The target was DNA recombination-mediator protein A (DprA), a bacterial protein that helps load RecA onto single-stranded DNA; the chain used may be one domain of it: MSLFYTGVGSRETPGYILEIMVKLGYYLAAAGVTLRTGGAPGADQAFEEGWWKHQMWNGDGTSKGRIYIPWNGFYDRLSHGDAFGAVVSLPNIPYDLGVRAQQIAQQFHPAWEHLSPGAKKLHTRNVFQVLGDDLETPSEFLICFAIPNKDGSVQGGTNTAVKLAKAHGVRVTNLHNEESRGWATEWIKRMEDRYGTIPE
The binder was a nanobody of 118 residues, numbered sequentially along the chain rather than by an antibody scheme, and it started as: QVQLVETGGGLVQAGGSLRLSCATSGFDFRKSAGGWYRQAPGKERELVASIANPKTRAYADSVKGRFTISRDNAKNTISLEMNSLKPDDTAVYYCNIQTFRFGRTTNWGQGTQVTVSS

Predicted complex (target, then binder):
Amino acid sequence: MSLFYTGVGSRETPGYILEIMVKLGYYLAAAGVTLRTGGAPGADQAFEEGWWKHQMWNGDGTSKGRIYIPWNGFYDRLSHGDAFGAVVSLPNIPYDLGVRAQQIAQQFHPAWEHLSPGAKKLHTRNVFQVLGDDLETPSEFLICFAIPNKDGSVQGGTNTAVKLAKAHGVRVTNLHNEESRGWATEWIKRMEDRYGTIPE
Amino acid sequence: QVQLVETGGGLVQAGGSLRLSCATSGFDFRKSAGGWYRQAPGKERELVASIANPKTRAYADSVKGRFTISRDNAKNTISLEMNSLKPDDTAVYYCNIQTFRFGRTTNWGQGTQVTVSS
Repeated sequence: MSLFYTGVGSRETPGYILEIMVKLGYYLAAAGVTLRTGGAPGADQAFEEGWWKHQMWNGDGTSKGRIYIPWNGFYDRLSHGDAFGAVVSLPNIPYDLGVRAQQIAQQFHPAWEHLSPGAKKLHTRNVFQVLGDDLETPSEFLICFAIPNKDGSVQGGTNTAVKLAKAHGVRVTNLHNEESRGWATEWIKRMEDRYGTIPE
Repeated sequence: QVQLVETGGGLVQAGGSLRLSCATSGFDFRKSAGGWYRQAPGKERELVASIANPKTRAYADSVKGRFTISRDNAKNTISLEMNSLKPDDTAVYYCNIQTFRFGRTTNWGQGTQVTVSS
């Protein structure tokens, strides 16, 4: 019943990739896959936009999204003001799970001690994007955009989610890769035929 | 310019009914999700009911079976029918509209007082 994917990536994701992400967010919701993302500008908000559009026109009263934020008000997202019940704010997460998530995040960030308190909360929040509310339900797959390094890591804050996903056997698709973009656009064409075009 | 105007609040005895209305303008109403929220003194604002197109409605557990949210796309309004009111329902009720333009945005009305006396 509940399948999850992680939609994340660089705040500087190029516009043509953002367009792909919006469509993925919409059609994955149509296909019954629940989005996990973090509300940040760029990739996160592109996946969220597609998901939100699906909920607006086609929702059945259940949430198809989990938007994990480090504090209430993060880019105008509020857990108590969310019409779809999708926003999950770190302060509202049980204390023990928050501590566990922070310990997990610390394992994947080489300079943890030098992070500001806000950056620590952002990386802690990223753990839930991959492992879910209980930290024991990994996403089925992760889709991102981030500039890859030779060693398989990616640049920027997305790296924590990517490394965590790989450590838990979650397949990672990076839309920086042209072949991956080709696969995504072909899948989108099939979904457009099945579900119709996204309403404007 | 987005505008949200709440009406229909007031004083009512426990067990009574009220109907709140939120008149909206300045945006594409059909592309929005909205709802009613409430805030009692010293408490955080909380969701009462939300509605999007045409099948998506959600209610706080404390109001299920007593409150009904509806929307009228022709009049650009979101309404809350409140029945079997209890003193615990006393609060300022706020209309809220959420849109996804340049990221998710949230617009709030100025609120309408609902007071339920015993």

The site on the target combined a helical face, with Gln45, Glu48, Glu49, Trp52, Lys53, Met56 and Trp57, and loops that included Gly61, Asn72, Tyr75 to Leu78, His80 to Gly85 and Glu200. It therefore offered greasy and aromatic surface beside acidic side chains and exposed backbone. In the starting design, the binder's Phe100 (CDR3) lay against target Glu48, Glu49 and Trp52, its Arg104 (CDR3) formed salt bridges with target Glu48 and Asp82, and its Ser50 (CDR2) hydrogen-bonded through its side chain to the backbone of target Ala83. The structures and the effects on binding described here are all computed, plausible perhaps, but not measured. Each mutant was compared with the reference, meaning the best design so far.

The first mutant carried T99I. Thr99, in CDR3, made only slight contact with target Trp52. The mutation was predicted to be neutral, and the reference stayed as it was. Ile99 had no lasting contact with the target, while the binder's Lys31 gained packing on target Trp57. Since Thr99 had contributed little, there was probably little to lose.

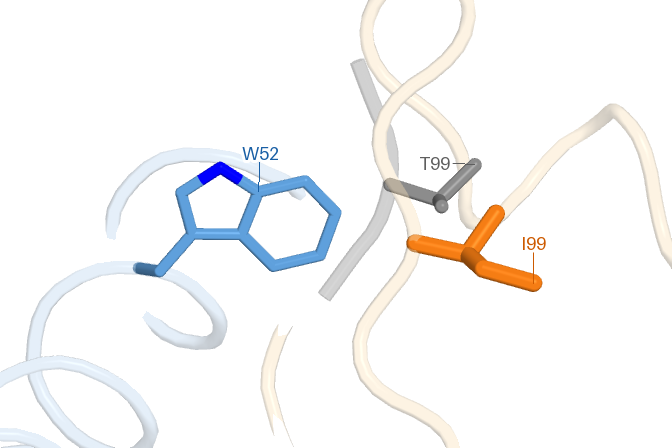
T99I in close-up near target Trp52, with the old side chain in gray, the new one in orange and the target residue in blue. Only one of the repeated predictions is pictured each time, with dashes for its possible hydrogen bonds; a bond that most other predictions lack is treated as absent in the text.

S50Y replaced the CDR2 serine that hydrogen-bonded to the backbone of target Ala83 and packed on the same residue. The score put this mutant level with the reference, which was kept. Tyr50 still packed on target Ala83 but no longer made the hydrogen bond; the larger aromatic surface may have made up for it.

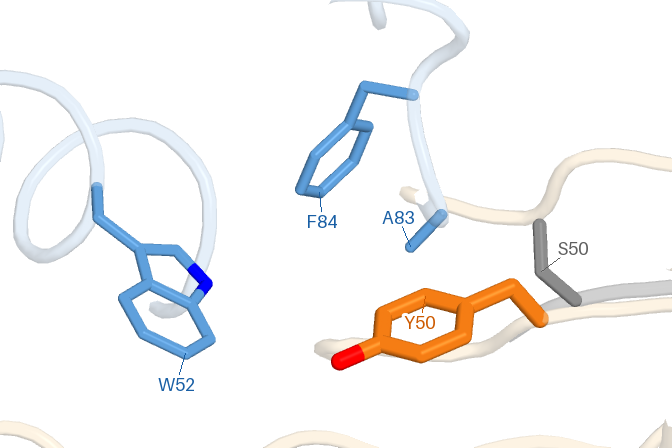
S50Y in close-up, with target Trp52, Ala83 and Phe84.

F102G removed a large aromatic side chain from CDR3. Phe102 had no lasting contact with the target. This mutant ranked better than the reference and replaced it. Gly102 made no lasting contact either, and the binder's Lys31 lost its packing on target Glu200, so the contacts do not explain the gain.

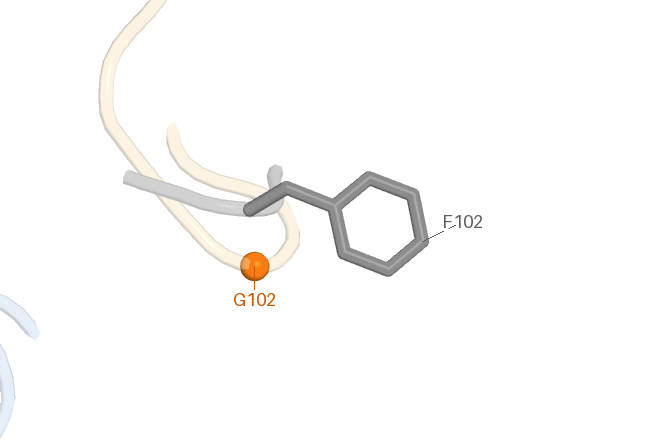
F102G in close-up, where no target residue is close enough to be drawn.

K55H changed a CDR2 lysine that brushed target Gly59, Asp60 and Gly61. Predicted affinity was essentially unchanged, and the reference stood. His55 kept no lasting contact, which suggests that the lysine's marginal touches had counted for little.

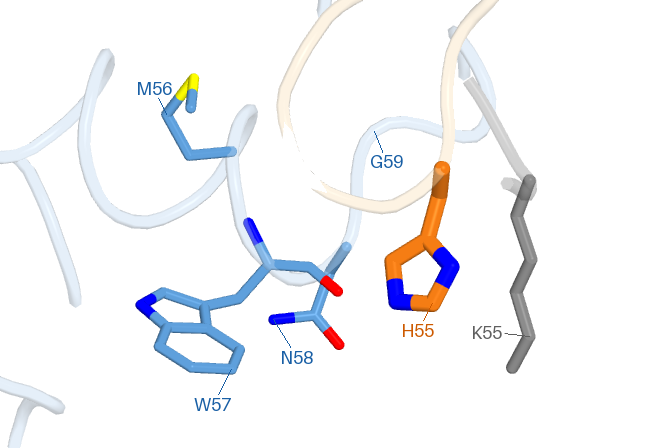
K55H in close-up, with target Met56, Trp57, Asn58 and Gly59.

The next mutant combined S32A/A33G/S50V/R104M. In the reference, Ser32 grazed target Met56, Ala33 packed on target Trp52 and Phe84, and Ser50 held the backbone of target Ala83. Arg104 bridged target Glu48 and Asp82 and packed on target Trp52 and Arg77, despite sharing a charge with that arginine. Together the mutations were predicted to destabilize the complex, and the reference was retained. Ala32 lost its contact, Gly33 only grazed target Trp52 and Met56, Val50 kept its packing without the hydrogen bond, and Met104 packed on target Trp52 alone. The loss of charge pairing at 104 may have contributed, but the four changes cannot be separated.

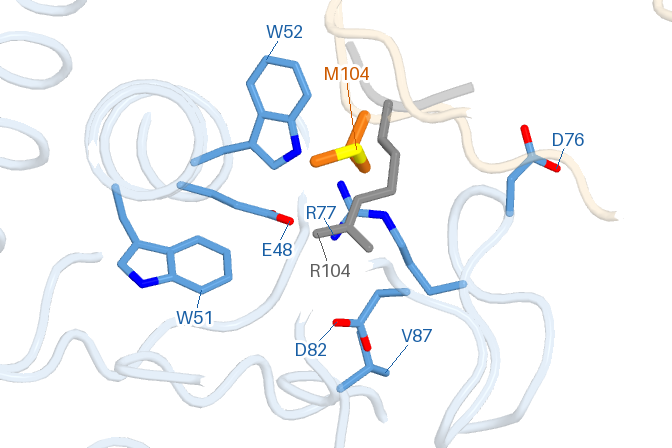
R104M in close-up, with target Glu48, Trp51, Trp52, Asp76, Arg77, Asp82 and Val87.

F100Y added a hydroxyl to the CDR3 aromatic that packed on target Gln45, Glu48, Glu49 and Trp52. The mutant was inferior by the score and was not carried forward. Tyr100 still packed on target Glu48, Glu49 and Trp52, and it gained hydrogen bonds to the backbone of target Gln45 and to target Arg77. The new polar contacts apparently did not repay the cost of placing a hydroxyl where a plain aromatic ring had been.

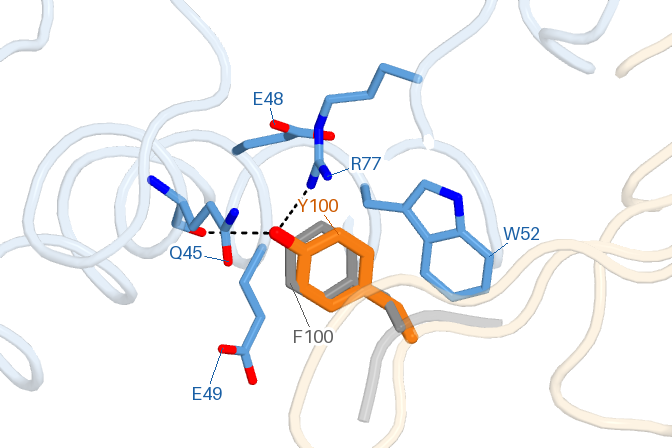
F100Y in close-up, with target Gln45, Glu48, Glu49, Trp52 and Arg77.

Q98E turned a neutral CDR3 side chain into an acidic one. Gln98 packed on target Trp52 and Asp82 and hydrogen-bonded to the backbone of target Gly81. The mutant was expected to enhance affinity by a large margin, and it became the reference. Glu98 packed on target Trp52, Leu78 and Asp82 and hydrogen-bonded to the backbone of target Ala83, although its charge sat near the like charge of target Asp82. Elsewhere, the binder's Leu47 gained packing on target Gly81 and its Thr106 on target Leu78, while its Tyr37 lost target Gly81. The broader packing may have outweighed the repulsion.

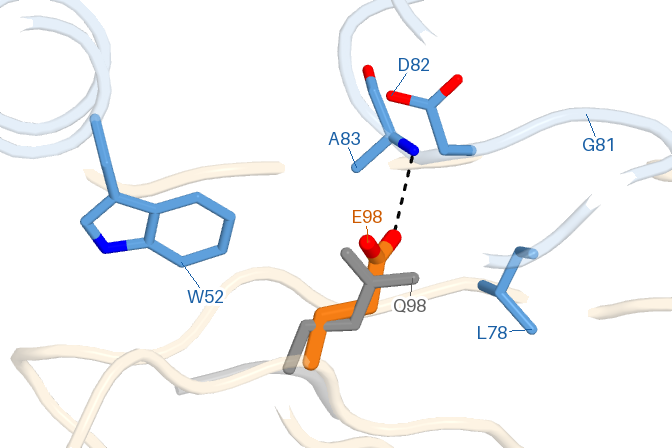
Q98E in close-up, with target Trp52, Leu78, Gly81, Asp82 and Ala83.

E98K then reversed the charge at that same position, where Glu98 had the contacts just described. It ranked far worse, and the reference was kept. The binder could not be placed reliably on the target, so no new contacts can be read. Attraction between Lys98 and target Asp82 might have been expected to help, and the contacts do not show why it did not.

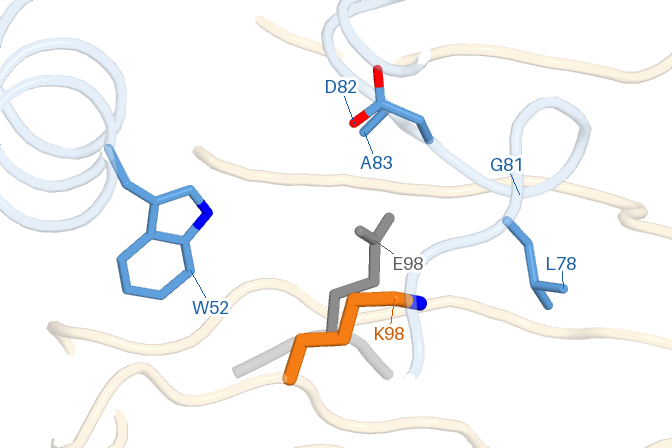
E98K in close-up, with target Trp52, Leu78, Gly81, Asp82 and Ala83.

K31R/A33V/E98D/F100N touched CDR1 and CDR3 at once. Lys31 made light contact with target Trp52, Met56 and Glu200; Ala33 packed on target Trp52 and Phe84; Glu98 and Phe100 held their places around target Trp52. The combination was predicted to destabilize the complex strongly, and the reference stayed. Arg31 packed on target Glu200 and hydrogen-bonded to its backbone, and Val33 added packing on target Met56. Asp98 hydrogen-bonded to target Trp52 but no longer reached target Leu78 or Asp82, while Asn100 only grazed target Trp52. The binder's Arg104 also lost its salt bridge with target Glu48. Less aromatic packing at 100 is a plausible factor, though not an isolated one.

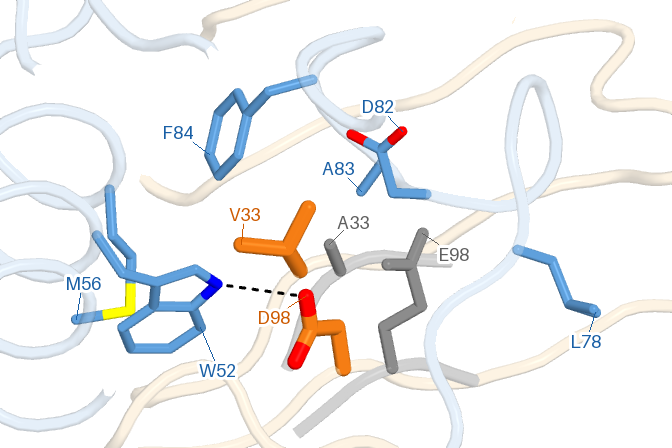
A33V and E98D in close-up, with target Trp52, Met56, Leu78, Asp82, Ala83 and Phe84.

N53Y put an aromatic ring on a CDR2 position where Asn53 had only skimmed target Gln55 and Met56. By the score it was far inferior to the reference, which was kept. Tyr53 packed on target Trp57, but the backbone hydrogen bond from the binder's Thr106 to target Asp76 disappeared. The bulk of the ring may have disturbed the fit more than its new contact helped.

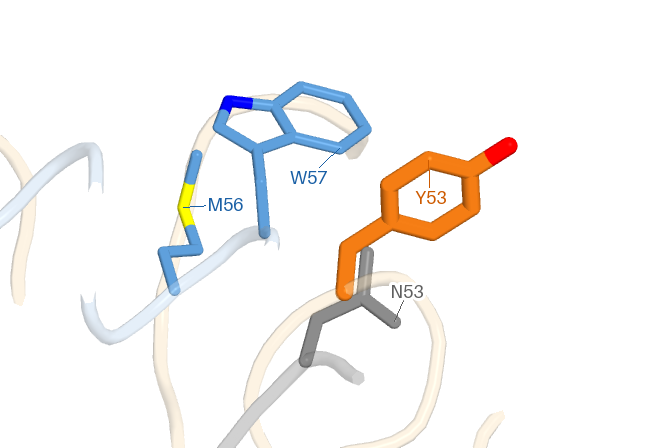
N53Y in close-up, with target Met56 and Trp57.

S32E/S50G/N53W/G103S followed. Ser32 and Asn53 were peripheral, Ser50 held the backbone of target Ala83, and Gly103 skimmed target Gln45. This mutant was expected to reduce affinity greatly, and it was dropped. Glu32, Trp53 and Ser103 made only light contacts, and Gly50 barely reached target Ala83. The binder's Glu98 lost its packing on target Trp52 and Leu78, and Ala33 lost target Trp52. Gly50 has no side chain to hydrogen-bond with, which may be part of the cause, but no single mutation can be blamed.

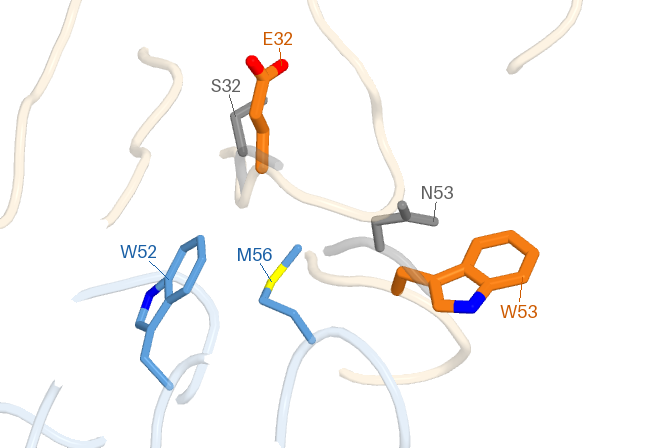
S32E and N53W in close-up, with target Trp52 and Met56.

In N53F/T56Y/F100N/T106K, Thr56 (CDR2) had hydrogen-bonded to the backbone of target Gly59 and packed on target Gly61. Thr106 (CDR3) had hydrogen-bonded to target Asp76 and packed on it and on target Leu78. Asn53 and Phe100 were as before. The mutant ranked worse, leaving the reference in place. Phe53 packed on target Trp57, Tyr56 spread over target Gly59, Gly61 and Phe84 and hydrogen-bonded to the backbone of target Ala83, and Lys106 formed a salt bridge with target Asp76. Asn100 kept only target Trp52. The smaller, polar side chain at 100 may have offset those gains, but the mutations came together.

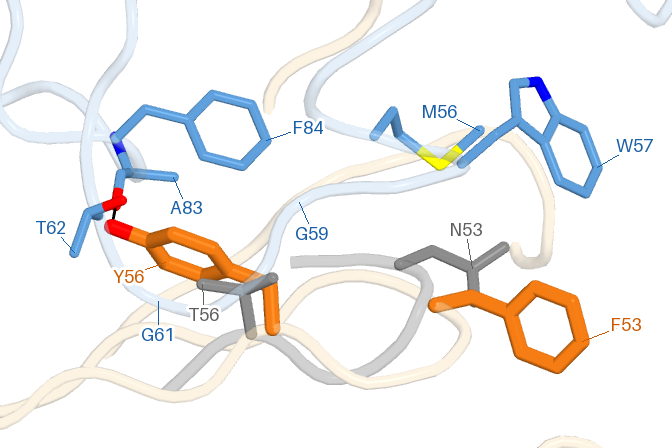
N53F and T56Y in close-up, with target Met56, Trp57, Gly59, Gly61, Thr62, Ala83 and Phe84.

A52G/P54G/E98Q/R104Y altered two CDR2 and two CDR3 positions. Ala52 packed on target Phe84, Pro54 had no lasting contact, and Glu98 and Arg104 sat among target Trp52, Arg77 and Asp82. The score fell far below that of the reference, which remained. The binder shifted on the target. Gly54 gained backbone hydrogen bonds with target Met56 and Trp57, Gln98 lost target Trp52 and Leu78, and Tyr104 packed on target Trp52, Arg77 and Asp82 without a salt bridge. Losing the charge at 98, at 104 or at both may have mattered; this mutant cannot say which.

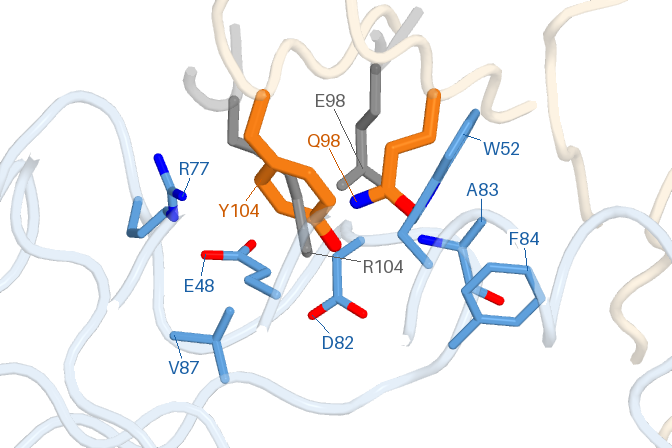
E98Q and R104Y in close-up, with target Glu48, Trp52, Arg77, Asp82, Ala83, Phe84 and Val87.

G34L/P54S/T56S/A58N changed one CDR1 and three CDR2 residues. Gly34, Pro54 and Ala58 had no lasting contact with the target, whereas Thr56 hydrogen-bonded to the backbone of target Gly59 and packed on target Gly61. The combination was predicted to stabilize the complex by a wide margin and became the reference. Asn58 gained a side-chain hydrogen bond to the backbone of target Asp82, and the binder's Lys31 now packed on target Glu200 and bonded to its backbone. Ser56 retained only a light touch on target Gly61, and Glu98 lost its packing on target Trp52 and Leu78. The new polar contact at 58 is a reasonable candidate for part of the gain, but it was not tested alone.

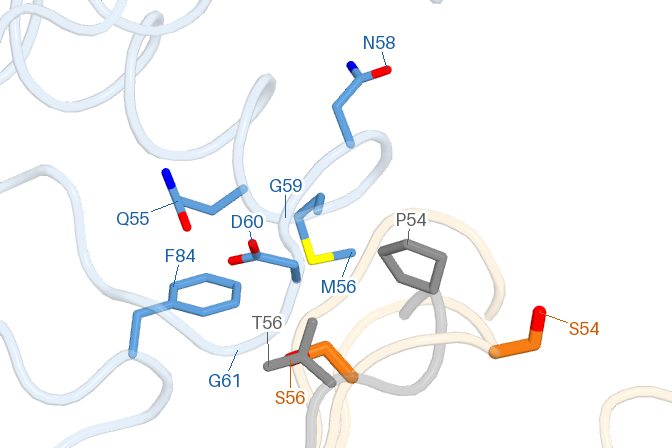
P54S and T56S in close-up, with target Gln55, Met56, Asn58, Gly59, Asp60, Gly61 and Phe84.

K31Y/A33S/F100Y/R104E was built on that design. Lys31 held target Glu200, Ala33 packed on target Trp52, and Phe100 packed on target Glu48, Glu49 and Trp52. Arg104 now hydrogen-bonded through its backbone to target Gln45 and through its side chain to the backbone of target Tyr75 and Asp76. The mutant was far inferior by the score, and the reference was kept. No reliable placement emerged, so the new contacts are unknown. An acidic residue at 104, in a neighborhood with target Glu48 and Asp76, may have been unfavorable, but three other changes came with it.

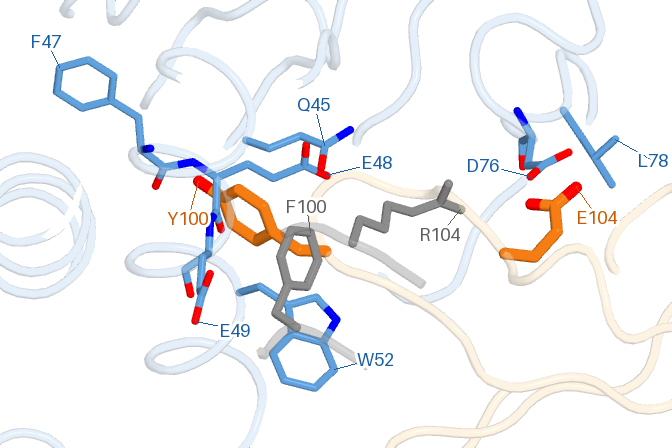
F100Y and R104E in close-up, with the mutant laid onto the reference's pose beside target Gln45, Phe47, Glu48, Glu49, Trp52, Asp76 and Leu78.

F100N tested the CDR3 aromatic on its own, starting from Phe100 packed on target Glu48, Glu49 and Trp52. It was expected to reduce affinity sharply, and the reference did not change. Asn100 still packed on target Glu48 and Trp52 and made a backbone hydrogen bond to target Arg77, but the binder's Ala33 lost target Trp52 and its Tyr37 lost target Leu78. Asparagine is smaller and polar, and probably could not replace the ring's greasy surface.

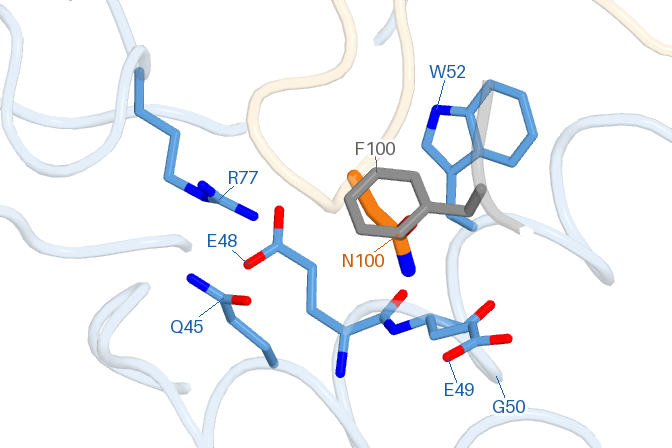
F100N in close-up, with the old binder laid onto the new pose beside target Gln45, Glu48, Glu49, Gly50, Trp52 and Arg77.

A52T/N58S/F100L/R104Q changed four contacting residues. Ala52 packed on target Met56 and Phe84, Asn58 bonded to the backbone of target Asp82, and Phe100 and Arg104 had the roles already given. The mutant ranked far worse, and the reference stayed. The model again gave no trustworthy placement. Leu100 is greasy but not aromatic, and Gln104 lacks the positive charge; either could have hurt, and neither was isolated.

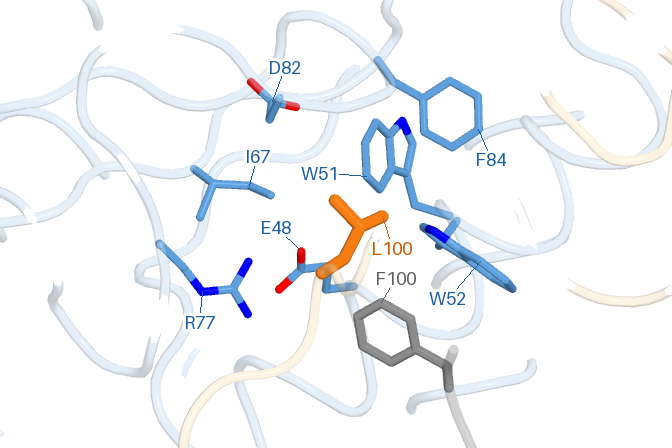
F100L in close-up, with the mutant laid onto the reference's pose beside target Glu48, Trp51, Trp52, Ile67, Arg77, Asp82 and Phe84.

K31S/S50I/G102S/R104P removed the Lys31 and Arg104 side chains, took away the Ser50 hydroxyl that bonded to the backbone of target Ala83, and altered Gly102, whose backbone hydrogen-bonded to target Glu49. It was predicted to destabilize the complex severely, and the reference was kept. With no dependable pose, the loss cannot be assigned. The removal of several polar or charged groups at once is a likely contributor.

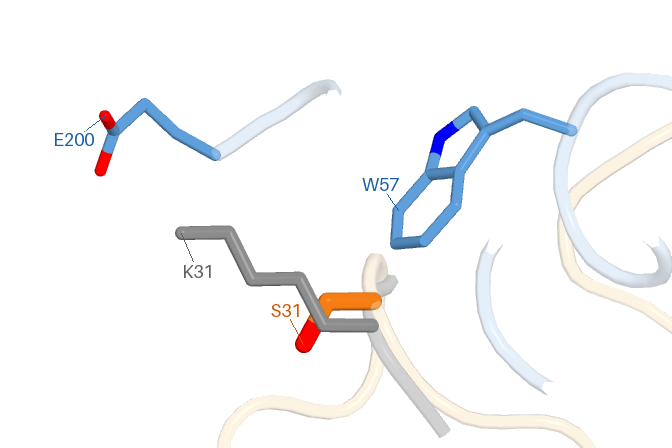
K31S in close-up, with the mutant laid onto the reference's pose beside target Trp57 and Glu200.

The overall best was therefore the G34L/P54S/T56S/A58N mutant, which also carried F102G and Q98E. It ranked far better than the starting design, and its interface was modelled with confidence: QVQLVETGGGLVQAGGSLRLSCATSGFDFRKSALGWYRQAPGKERELVASIANSKSRNYADSVKGRFTISRDNAKNTISLEMNSLKPDDTAVYYCNIETFRGGRTTNWGQGTQVTVSS

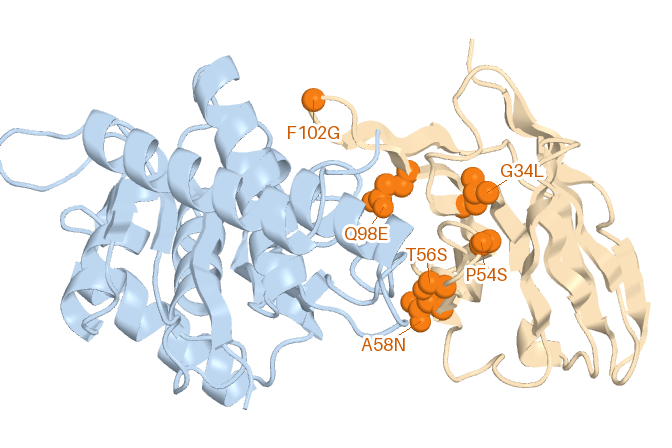
The whole final complex, with the target in pale blue, the binder in pale orange and the side chains that differ from the start as orange spheres.

Taken together, the predictions favored a binder that set a plain aromatic ring at 100 against target Glu48, Glu49 and Trp52. Tyrosine and asparagine each ranked worse there when tested alone, so added polarity at that position is best avoided. At 98 they favored glutamate over both glutamine and lysine; aspartate was tried only in company. Glycine was preferred to phenylalanine at 102. Arginine at 104 was worth keeping, since every mutant that replaced it fell, though always alongside other changes. Small side chains at 33 and 52 suited the surface around target Trp52, Met56 and Phe84, and a bulky aromatic at 53 is best avoided, as N53Y showed alone. Serine at 50 and asparagine at 58 could both reach target backbone, but tyrosine at 50 was tolerated, and the benefit of Asn58 was never separated from its companions. Lysine at 31 offered a hold on target Glu200, with its own weight still untested. Positions 55 and 99 appeared to matter little for the changes tried.